A nanobody against a putative 3-mercaptopyruvate sulfurtransferase

The nanobody covers a surface made mostly of two loops of its target, a putative 3-mercaptopyruvate sulfurtransferase from Actinomycetes. One lies early in the chain and the other near the C-terminus, and both offer backbone groups and small nonpolar side chains. All structures and binding outcomes here are computational estimates, and none has been measured.

Target sequence: MLDAAAAAEVARRGILLDARATERFEGRTEPIDAVAGHIPGARNAPLDEFTGADGRLLDKERLHAYFASKGVFDSAEVGAYCGSGITAARMALALRQIGVTPAVYVGSWSEWITDPDRPVATGAE

Starting nanobody: QVQLQESGGGLVQAGSSLRLACAATGSISSIFDAGWYRQAPGKQRGMVAIIQSSGNTNYADSVKGRFTISRDNAKNTVYLQMNSLKPEDTATYYCHARIGEREGPPGIYYGYWGQGTQVTVSS

The two are predicted to dock like this:
């Protein structure tokens, strides 16, 4: 499990994935939390991109290709977060299907923003 | 070097209104989110109101319906209109904003604090 400081370190040294919807990640809309945006250095991997319309995970071949495109195999350090931690558990299960065990930041975005001293990023990167 | 400067605090009687202003100056490309926080003696600093770049606002339950946060992006200024003040609103009020620096990394917003302004509400 990652706390906020450890999540920031994964974003800097490794691959930190954000499972929230892209418009929330990019800072264009935020219907749930008081602050829009994402953890600086995180990459967006929205839930609907690694699950099917029925809510089930994509098959292993498709998951592997998807997460390879996110750089997951480029680093030994992989982390995951979302809005409040639940969706990050789904991402962790998906990554385990392809041999990757991520560290999860359970506090996620809703915890990150509780400290006004933590920076925020917007846009695709 | 970015700075936040609060103004508008003071001593007022219960039921009065005050308007706080927070001006951001320096090498600023934009203000992302901004807010007001307050700290009474013996208490932790707590959120009062936040305004996002979209204009969406969030308020502490204790101030809903009495306080209004707004922003003027042309002036890089954030306001807190405080109506129907109560002795329980007595605190030091701090401005906070996440600000993009003109010569900083694009799309990254760092948090800044003002020095605080005292609001004292007498019964």
């Amino acid at each position: 499990m990652l706390d906020a400081a450890a999540a920031a370190e994964v974003a800097r040294r490794g691959i930190l994935l954000d499972a929230r919807a892209t418009e929330r990640f990019e800072g264009r809309t935020e219907p749930i939390d008081a602050v829009a945006g994402h953890i600086p250095g995180a990459r967006n991997a929205p839930l609907d991109e690694f699950t099917g319309a029925d809510g089930r995970l994509l098959d292993k071949e498709r998951l592997h290709a998807y997460f390879a495109s996110k750089g997951v195999f480029d680093s030994a350090e992989v982390g995951a977060y979302c809005g409040s931690g639940i969706t990050a558990a789904r991402m962790a299960l998906a990554l385990r299907q392809i041999g990757v065990t991520p560290a999860v930041y359970v506090g996620s975005w809703s915890e990150w923003i509780t400290d006004p001293d933590r920076p925020v990023a917007t846009g695709a990167e | 070097q970015v700075q936040l400067q609060e103004s508008g605090g003071g001593l007022v009687q219960a039921g009065s209104s005050l308007r706080l202003a927070c001006a951001a100056t320096g090498s600023i490309s934009s203000i992302f989110d901004a807010g007001w926080y307050r700290q009474a003696p013996g208490k932790q600093r707590g959120m009062v109101a936040i305004i996002q770049s979209s204009g969406n606002t969030n308020y502490a339950d204790s101030v809903k319906g009495r306080f209004t946060i707004s922003r003027d992006n042309a002036k890089n200024t954030v306001y807190l209109q405080m109506n129907s003040l109560k002795p329980e609103d007595t605190a030091t009020y701090y401005c906070h904003a996440r600000i993009g620096e003109r010569e900083g990394p694009p799309g990254i917003y760092y948090g800044y604090w003002g020095q605080g302004t005292q609001v004292t509400v007498s019964s």

Numbering is sequential along each chain and follows no antibody scheme. Each trial alters the parent, the best design so far, and is compared with it.

The first trial combines N58I in CDR2 with G111Y in CDR3. Their predicted effect on binding is strongly negative. In the parent, binder Asn58 rests against target Ala34, and binder Gly111 grazes target Pro116. The variant has no reliable pose. Replacing glycine with tyrosine adds bulk and restricts the backbone, but neither replacement can be singled out.

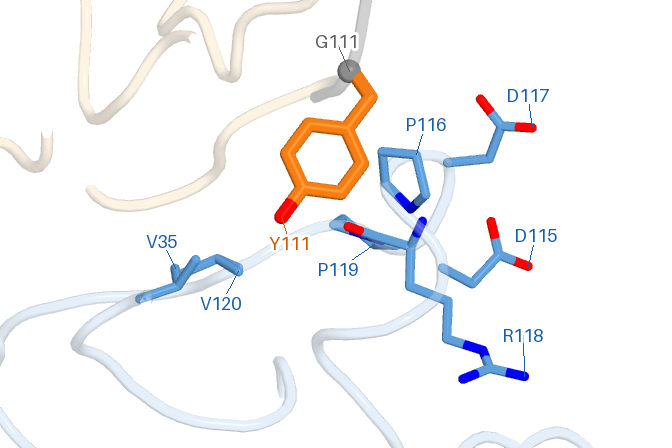
G111Y laid onto the parent's pose near target Pro116, with the old side chain gray, the new one orange and target residues blue. Only one of the repeated predictions is pictured each time, with dashes for its possible hydrogen bonds; the text goes by what most predictions agree on, which may be fewer bonds.

The next trial pairs I50V in CDR2 with R98I in CDR3. This variant is predicted to engage the target far less strongly than the parent. Binder Ile50 only brushes target Ala34, whereas binder Arg98 hydrogen-bonds to the backbone of target Asp115 and Arg118 and lies against Pro116 and Val120. Isoleucine cannot supply those bonds, though the shortening at position 50 may also matter, and no dependable pose emerges.

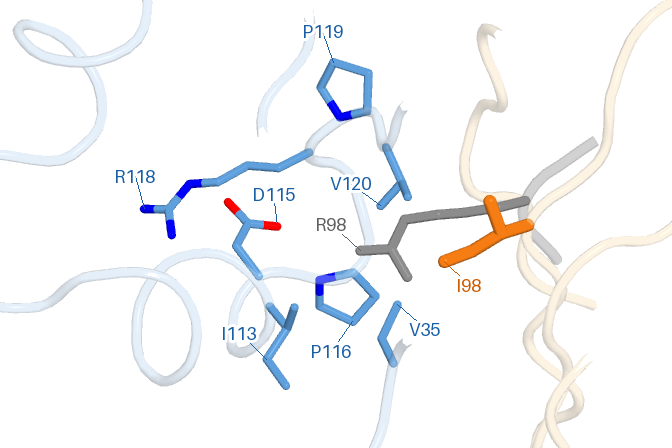
R98I beside target Asp115, Pro116, Arg118 and Val120.

N56L, in CDR2, leaves the predicted hold on the target tighter. Binder Asn56 has no consistent partner, while leucine lightly touches target Glu30 and Pro31, and binder Gln52 gains a hydrogen bond to the Glu30 backbone. A nonpolar side chain at this edge may help CDR2 settle against the loop. N56L is carried forward.

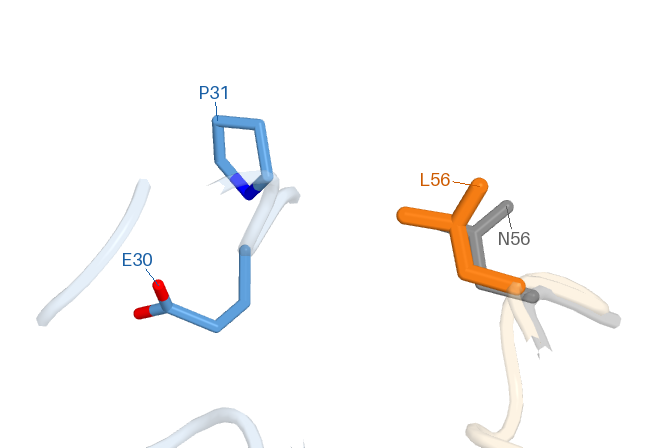
N56L beside target Glu30 and Pro31.

The computed effect of G107Y, in CDR3, is about neutral. Glycine and tyrosine make the same backbone-to-backbone hydrogen bond with target Thr122, and the ring adds no contact, which suggests that the main chain does the work here. Elsewhere, binder Ile50 gains packing on target Ala34 as binder Arg98 loses it on Pro116. The parent keeps its glycine.

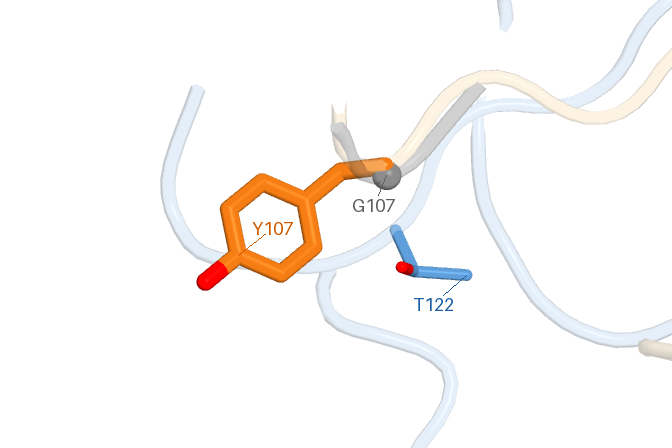
G107Y beside target Thr122.

The H96L variant, altered in CDR3, is expected to engage the target much less strongly than the parent. Binder His96 both lies against target Pro116 and hydrogen-bonds to its backbone. Leucine has no polar group for that bond, a plausible reason why the variant cannot be placed with confidence.

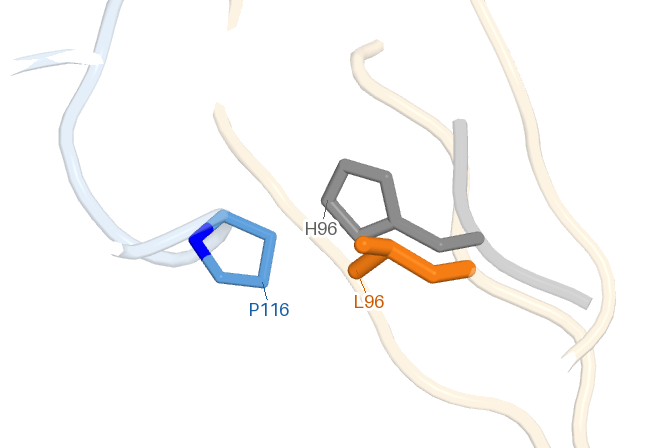
H96L beside target Pro116.

R98Y makes the modelled grip tighter. Tyrosine gives up the arginine's backbone hydrogen bonds and instead packs on target Val35 and Val120, one from each loop. Binder Asp33 gains a bond to the backbone of target Ala36, and binder Phe32 reaches target Gly27. Binder Ile50 also settles on target Ala34, as binder Gln52 loses its packing there. A broad ring spanning the valines seems worth more than the lost bonds, and R98Y joins the parent.

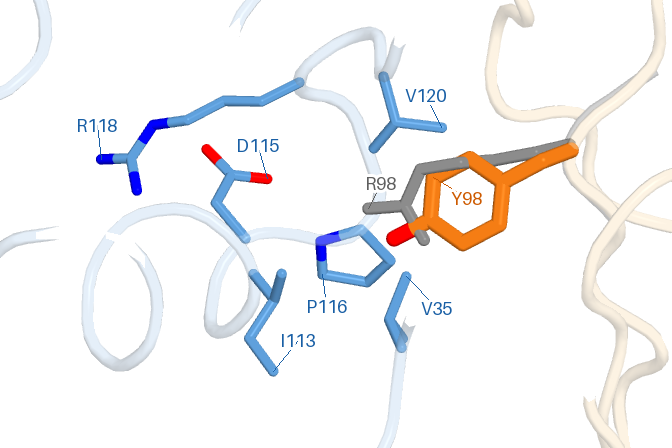
R98Y among target Val35, Asp115, Arg118 and Val120.

Together, F32I in CDR1 and Y109S in CDR3 have a strongly negative predicted effect. Binder Phe32 lies against target Gly27, Ala36, Val120 and Thr122, but isoleucine only skims Thr122. Serine at binder position 109 keeps the main-chain bond to target Val120 and adds another to that backbone, yet loses the tyrosine's packing on Val120 and Thr122. Stripping two rings from one patch may be the cost, though their shares are unknown.

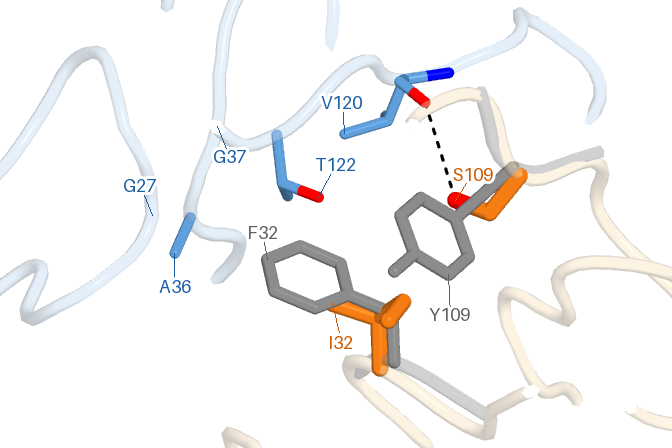
F32I and Y109S near target Gly27, Ala36, Val120 and Thr122.

The variant carrying I108W and Y109N, neighbors in CDR3, is predicted to bind far more weakly than the parent. Binder Ile108 rests on target Ala121, between the backbone bonds made by binder Gly107 and Tyr109. Tryptophan might crowd this pairing, and asparagine removes the ring that covers target Val120 and Thr122. With no trustworthy pose, either explanation remains open.

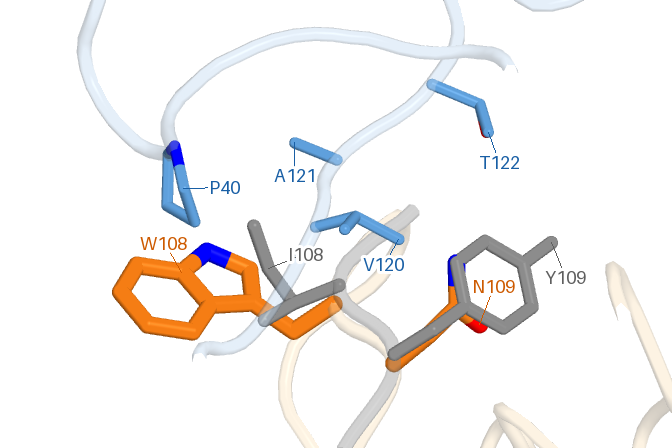
I108W and Y109N laid onto the parent's pose near target Val120, Ala121 and Thr122.

H96F leaves the computed hold much looser. Phenylalanine still packs on target Pro116 but lacks the histidine's backbone hydrogen bond, and binder Phe32, Ile50 and Asn58 each lose a contact with the early target loop. Since leucine also fares badly, the position appears to need histidine's polar ring as well as contact with the proline.

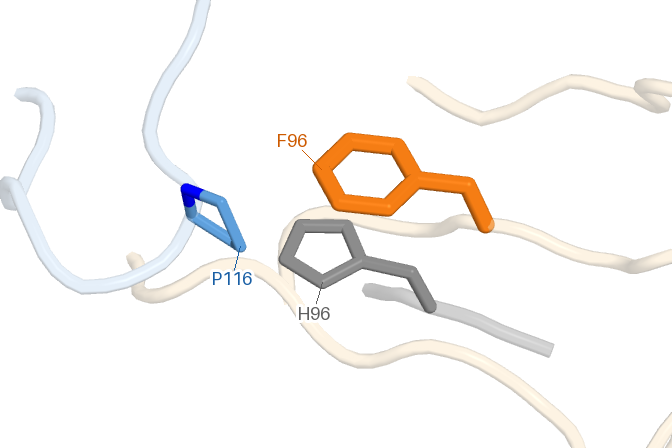
H96F beside target Pro116.

The predicted effect of Q52F, in CDR2, is sharply negative. In the parent, binder Gln52 hydrogen-bonds to the backbone of target Glu30, Asp33 and Ala34 and packs on Glu30. An amide can both donate and accept such bonds, while a phenyl ring cannot replace them. This probably explains the absence of a convincing pose.

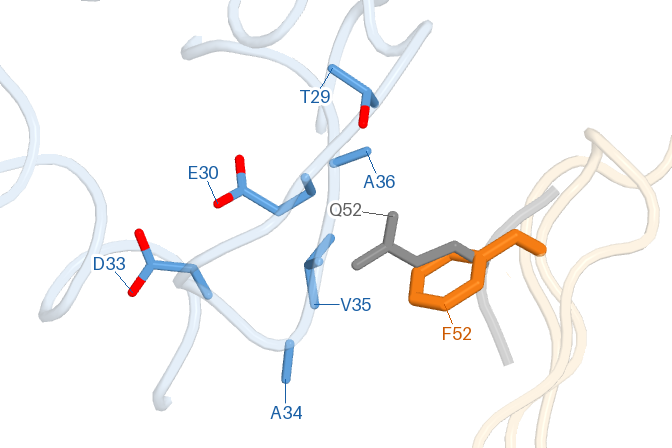
Q52F near target Glu30, Asp33 and Ala34.

The Y98A variant is expected to engage the target far less strongly than the parent. Binder Tyr98 bridges target Val35 and Val120, and a methyl group would likely leave a gap between them. No reliable pose is found.

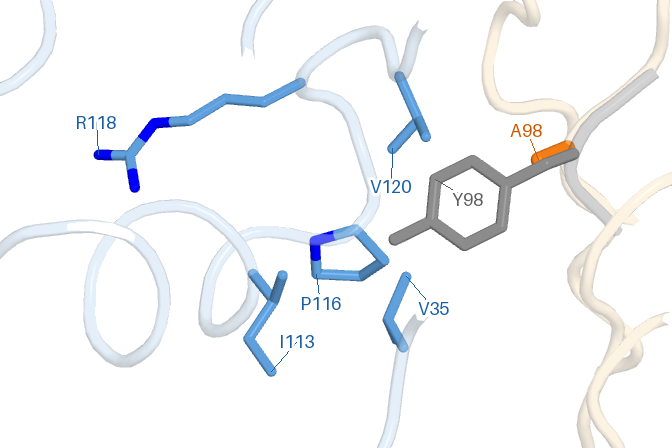
Y98A near target Val35 and Val120.

D33F, in CDR1, greatly loosens the predicted hold. Binder Asp33 hydrogen-bonds to the backbone of target Ala36. Phenylalanine removes that bond and brings a large ring close to the loop, so either lost polarity or crowding could be responsible. The variant's placement is too uncertain to tell.

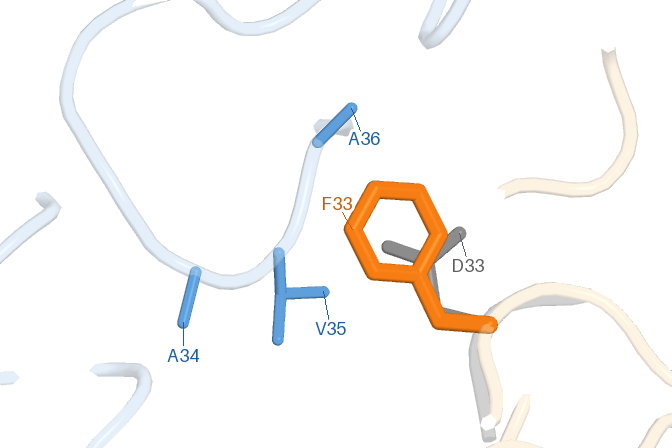
D33F near target Ala34, Val35 and Ala36.

The modelled effect of Y98M is strongly negative. Methionine keeps the contact with target Val120 and adds Pro119, but no longer packs on Val35. Binder Ile108 gains target Pro40, while binder Tyr37 loses Pro116 and Ile50 loses Val35. Nonpolar character alone therefore seems insufficient: the flexible chain touches only one of the loops that tyrosine joins.

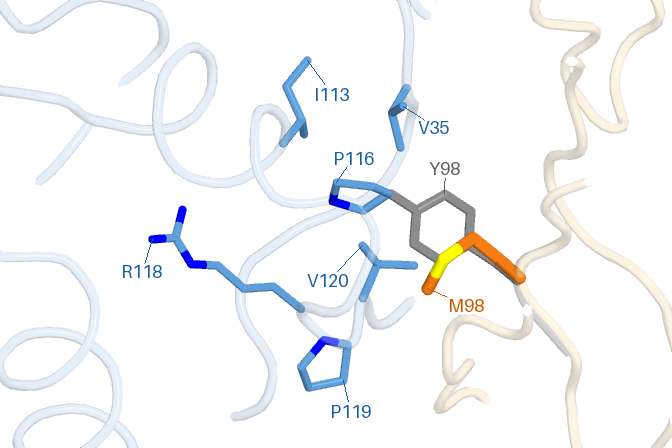
Y98M among target Val35, Pro119 and Val120.

The variant with F32N and D33A, both in CDR1, is predicted to engage the target more strongly than the parent. Binder Asn32 gives up the phenylalanine's broad packing but takes over the hydrogen bond to the backbone of target Ala36, previously made by binder Asp33. The new Ala33 packs on target Val35, which binder Ile50 lets go, and binder Gln52 shifts its packing from target Glu30 to Ala34. The pair may gain by preserving the bond without a charge beside the valine. Both replacements are carried forward.

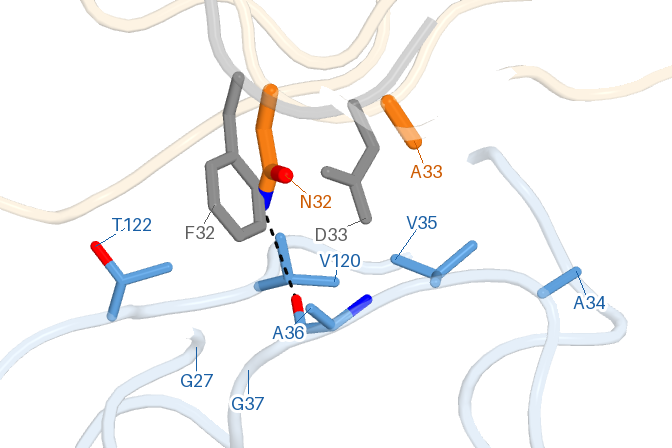
F32N and D33A beside target Val35 and Ala36.

I50F leaves the expected grip much looser. Binder Ile50 sits against target Ala34, whereas phenylalanine contacts Val35 instead. The ring may be too large for the isoleucine's place, but this small shift in contacts does not explain so large a loss.

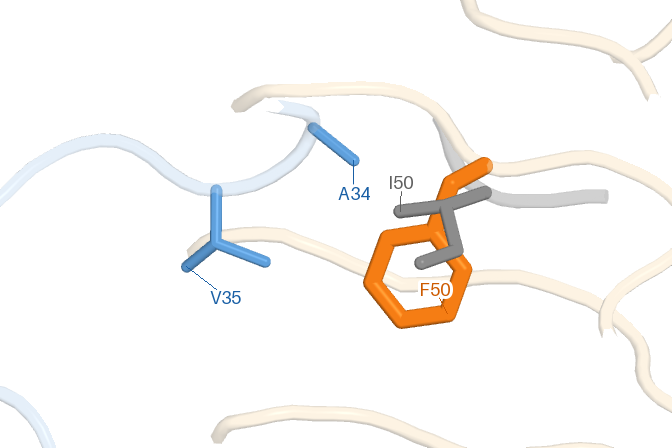
I50F beside target Ala34 and Val35.

The predicted effect of N32F, which restores the original ring while keeping binder Ala33, is negative. Phenylalanine again packs on target Ala36, Val120 and Thr122, but the asparagine's bond to the Ala36 backbone disappears, and binder Ile50 replaces Ala33 against target Val35. This isolates position 32: next to alanine, asparagine is preferred, probably because the bond outweighs the extra packing.

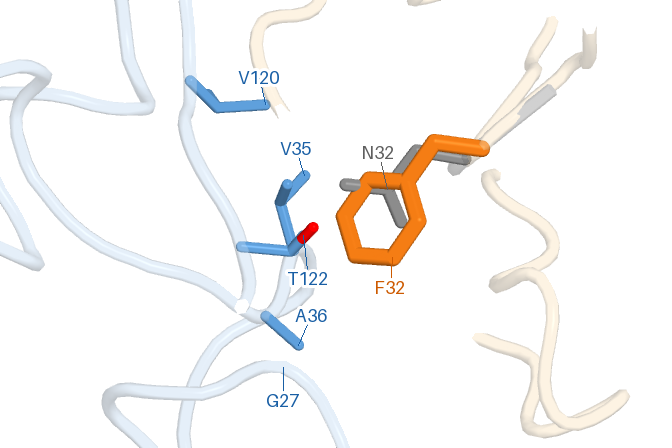
N32F among target Val35, Ala36, Val120 and Thr122.

The best design overall carries F32N, D33A, N56L and R98Y. It has a confidently modelled interface and is predicted to bind far better than the starting nanobody.

Final nanobody: QVQLQESGGGLVQAGSSLRLACAATGSISSINAAGWYRQAPGKQRGMVAIIQSSGLTNYADSVKGRFTISRDNAKNTVYLQMNSLKPEDTATYYCHAYIGEREGPPGIYYGYWGQGTQVTVSS

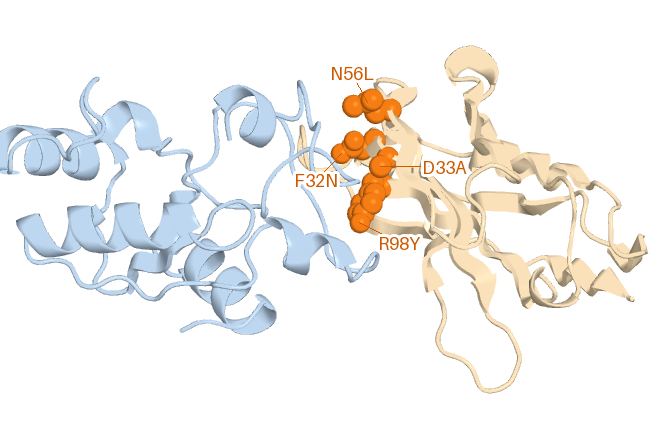
The final complex, with the target pale blue, the binder pale orange and the side chains that differ from the start as orange spheres.

For this target, the predictions favor polar side chains that meet its backbone, with closely fitted nonpolar contacts between them. On the early loop, this means binder Asn32 bonding to target Ala36 and binder Gln52 to target Glu30 and Asp33. A small residue at binder position 33 suits target Val35, isoleucine at 50 suits Ala34, and leucine at 56 helps at the edge. Binder Tyr98 ties the loops together across target Val35 and Val120.

On the C-terminal loop, the predictions favor binder His96 against target Pro116, which the framework residues Tyr37 and Trp113 also contact. Binder residues 107 to 109 run along target Val120 to Thr122, held by main-chain bonds. Position 107 tolerates glycine or tyrosine, while Tyr109 is prudently kept, although it is only replaced in paired trials. The changes to avoid are nonpolar side chains at binder positions 52 and 96, phenylalanine at 33 or 50, and alanine or methionine in place of the ring at 98.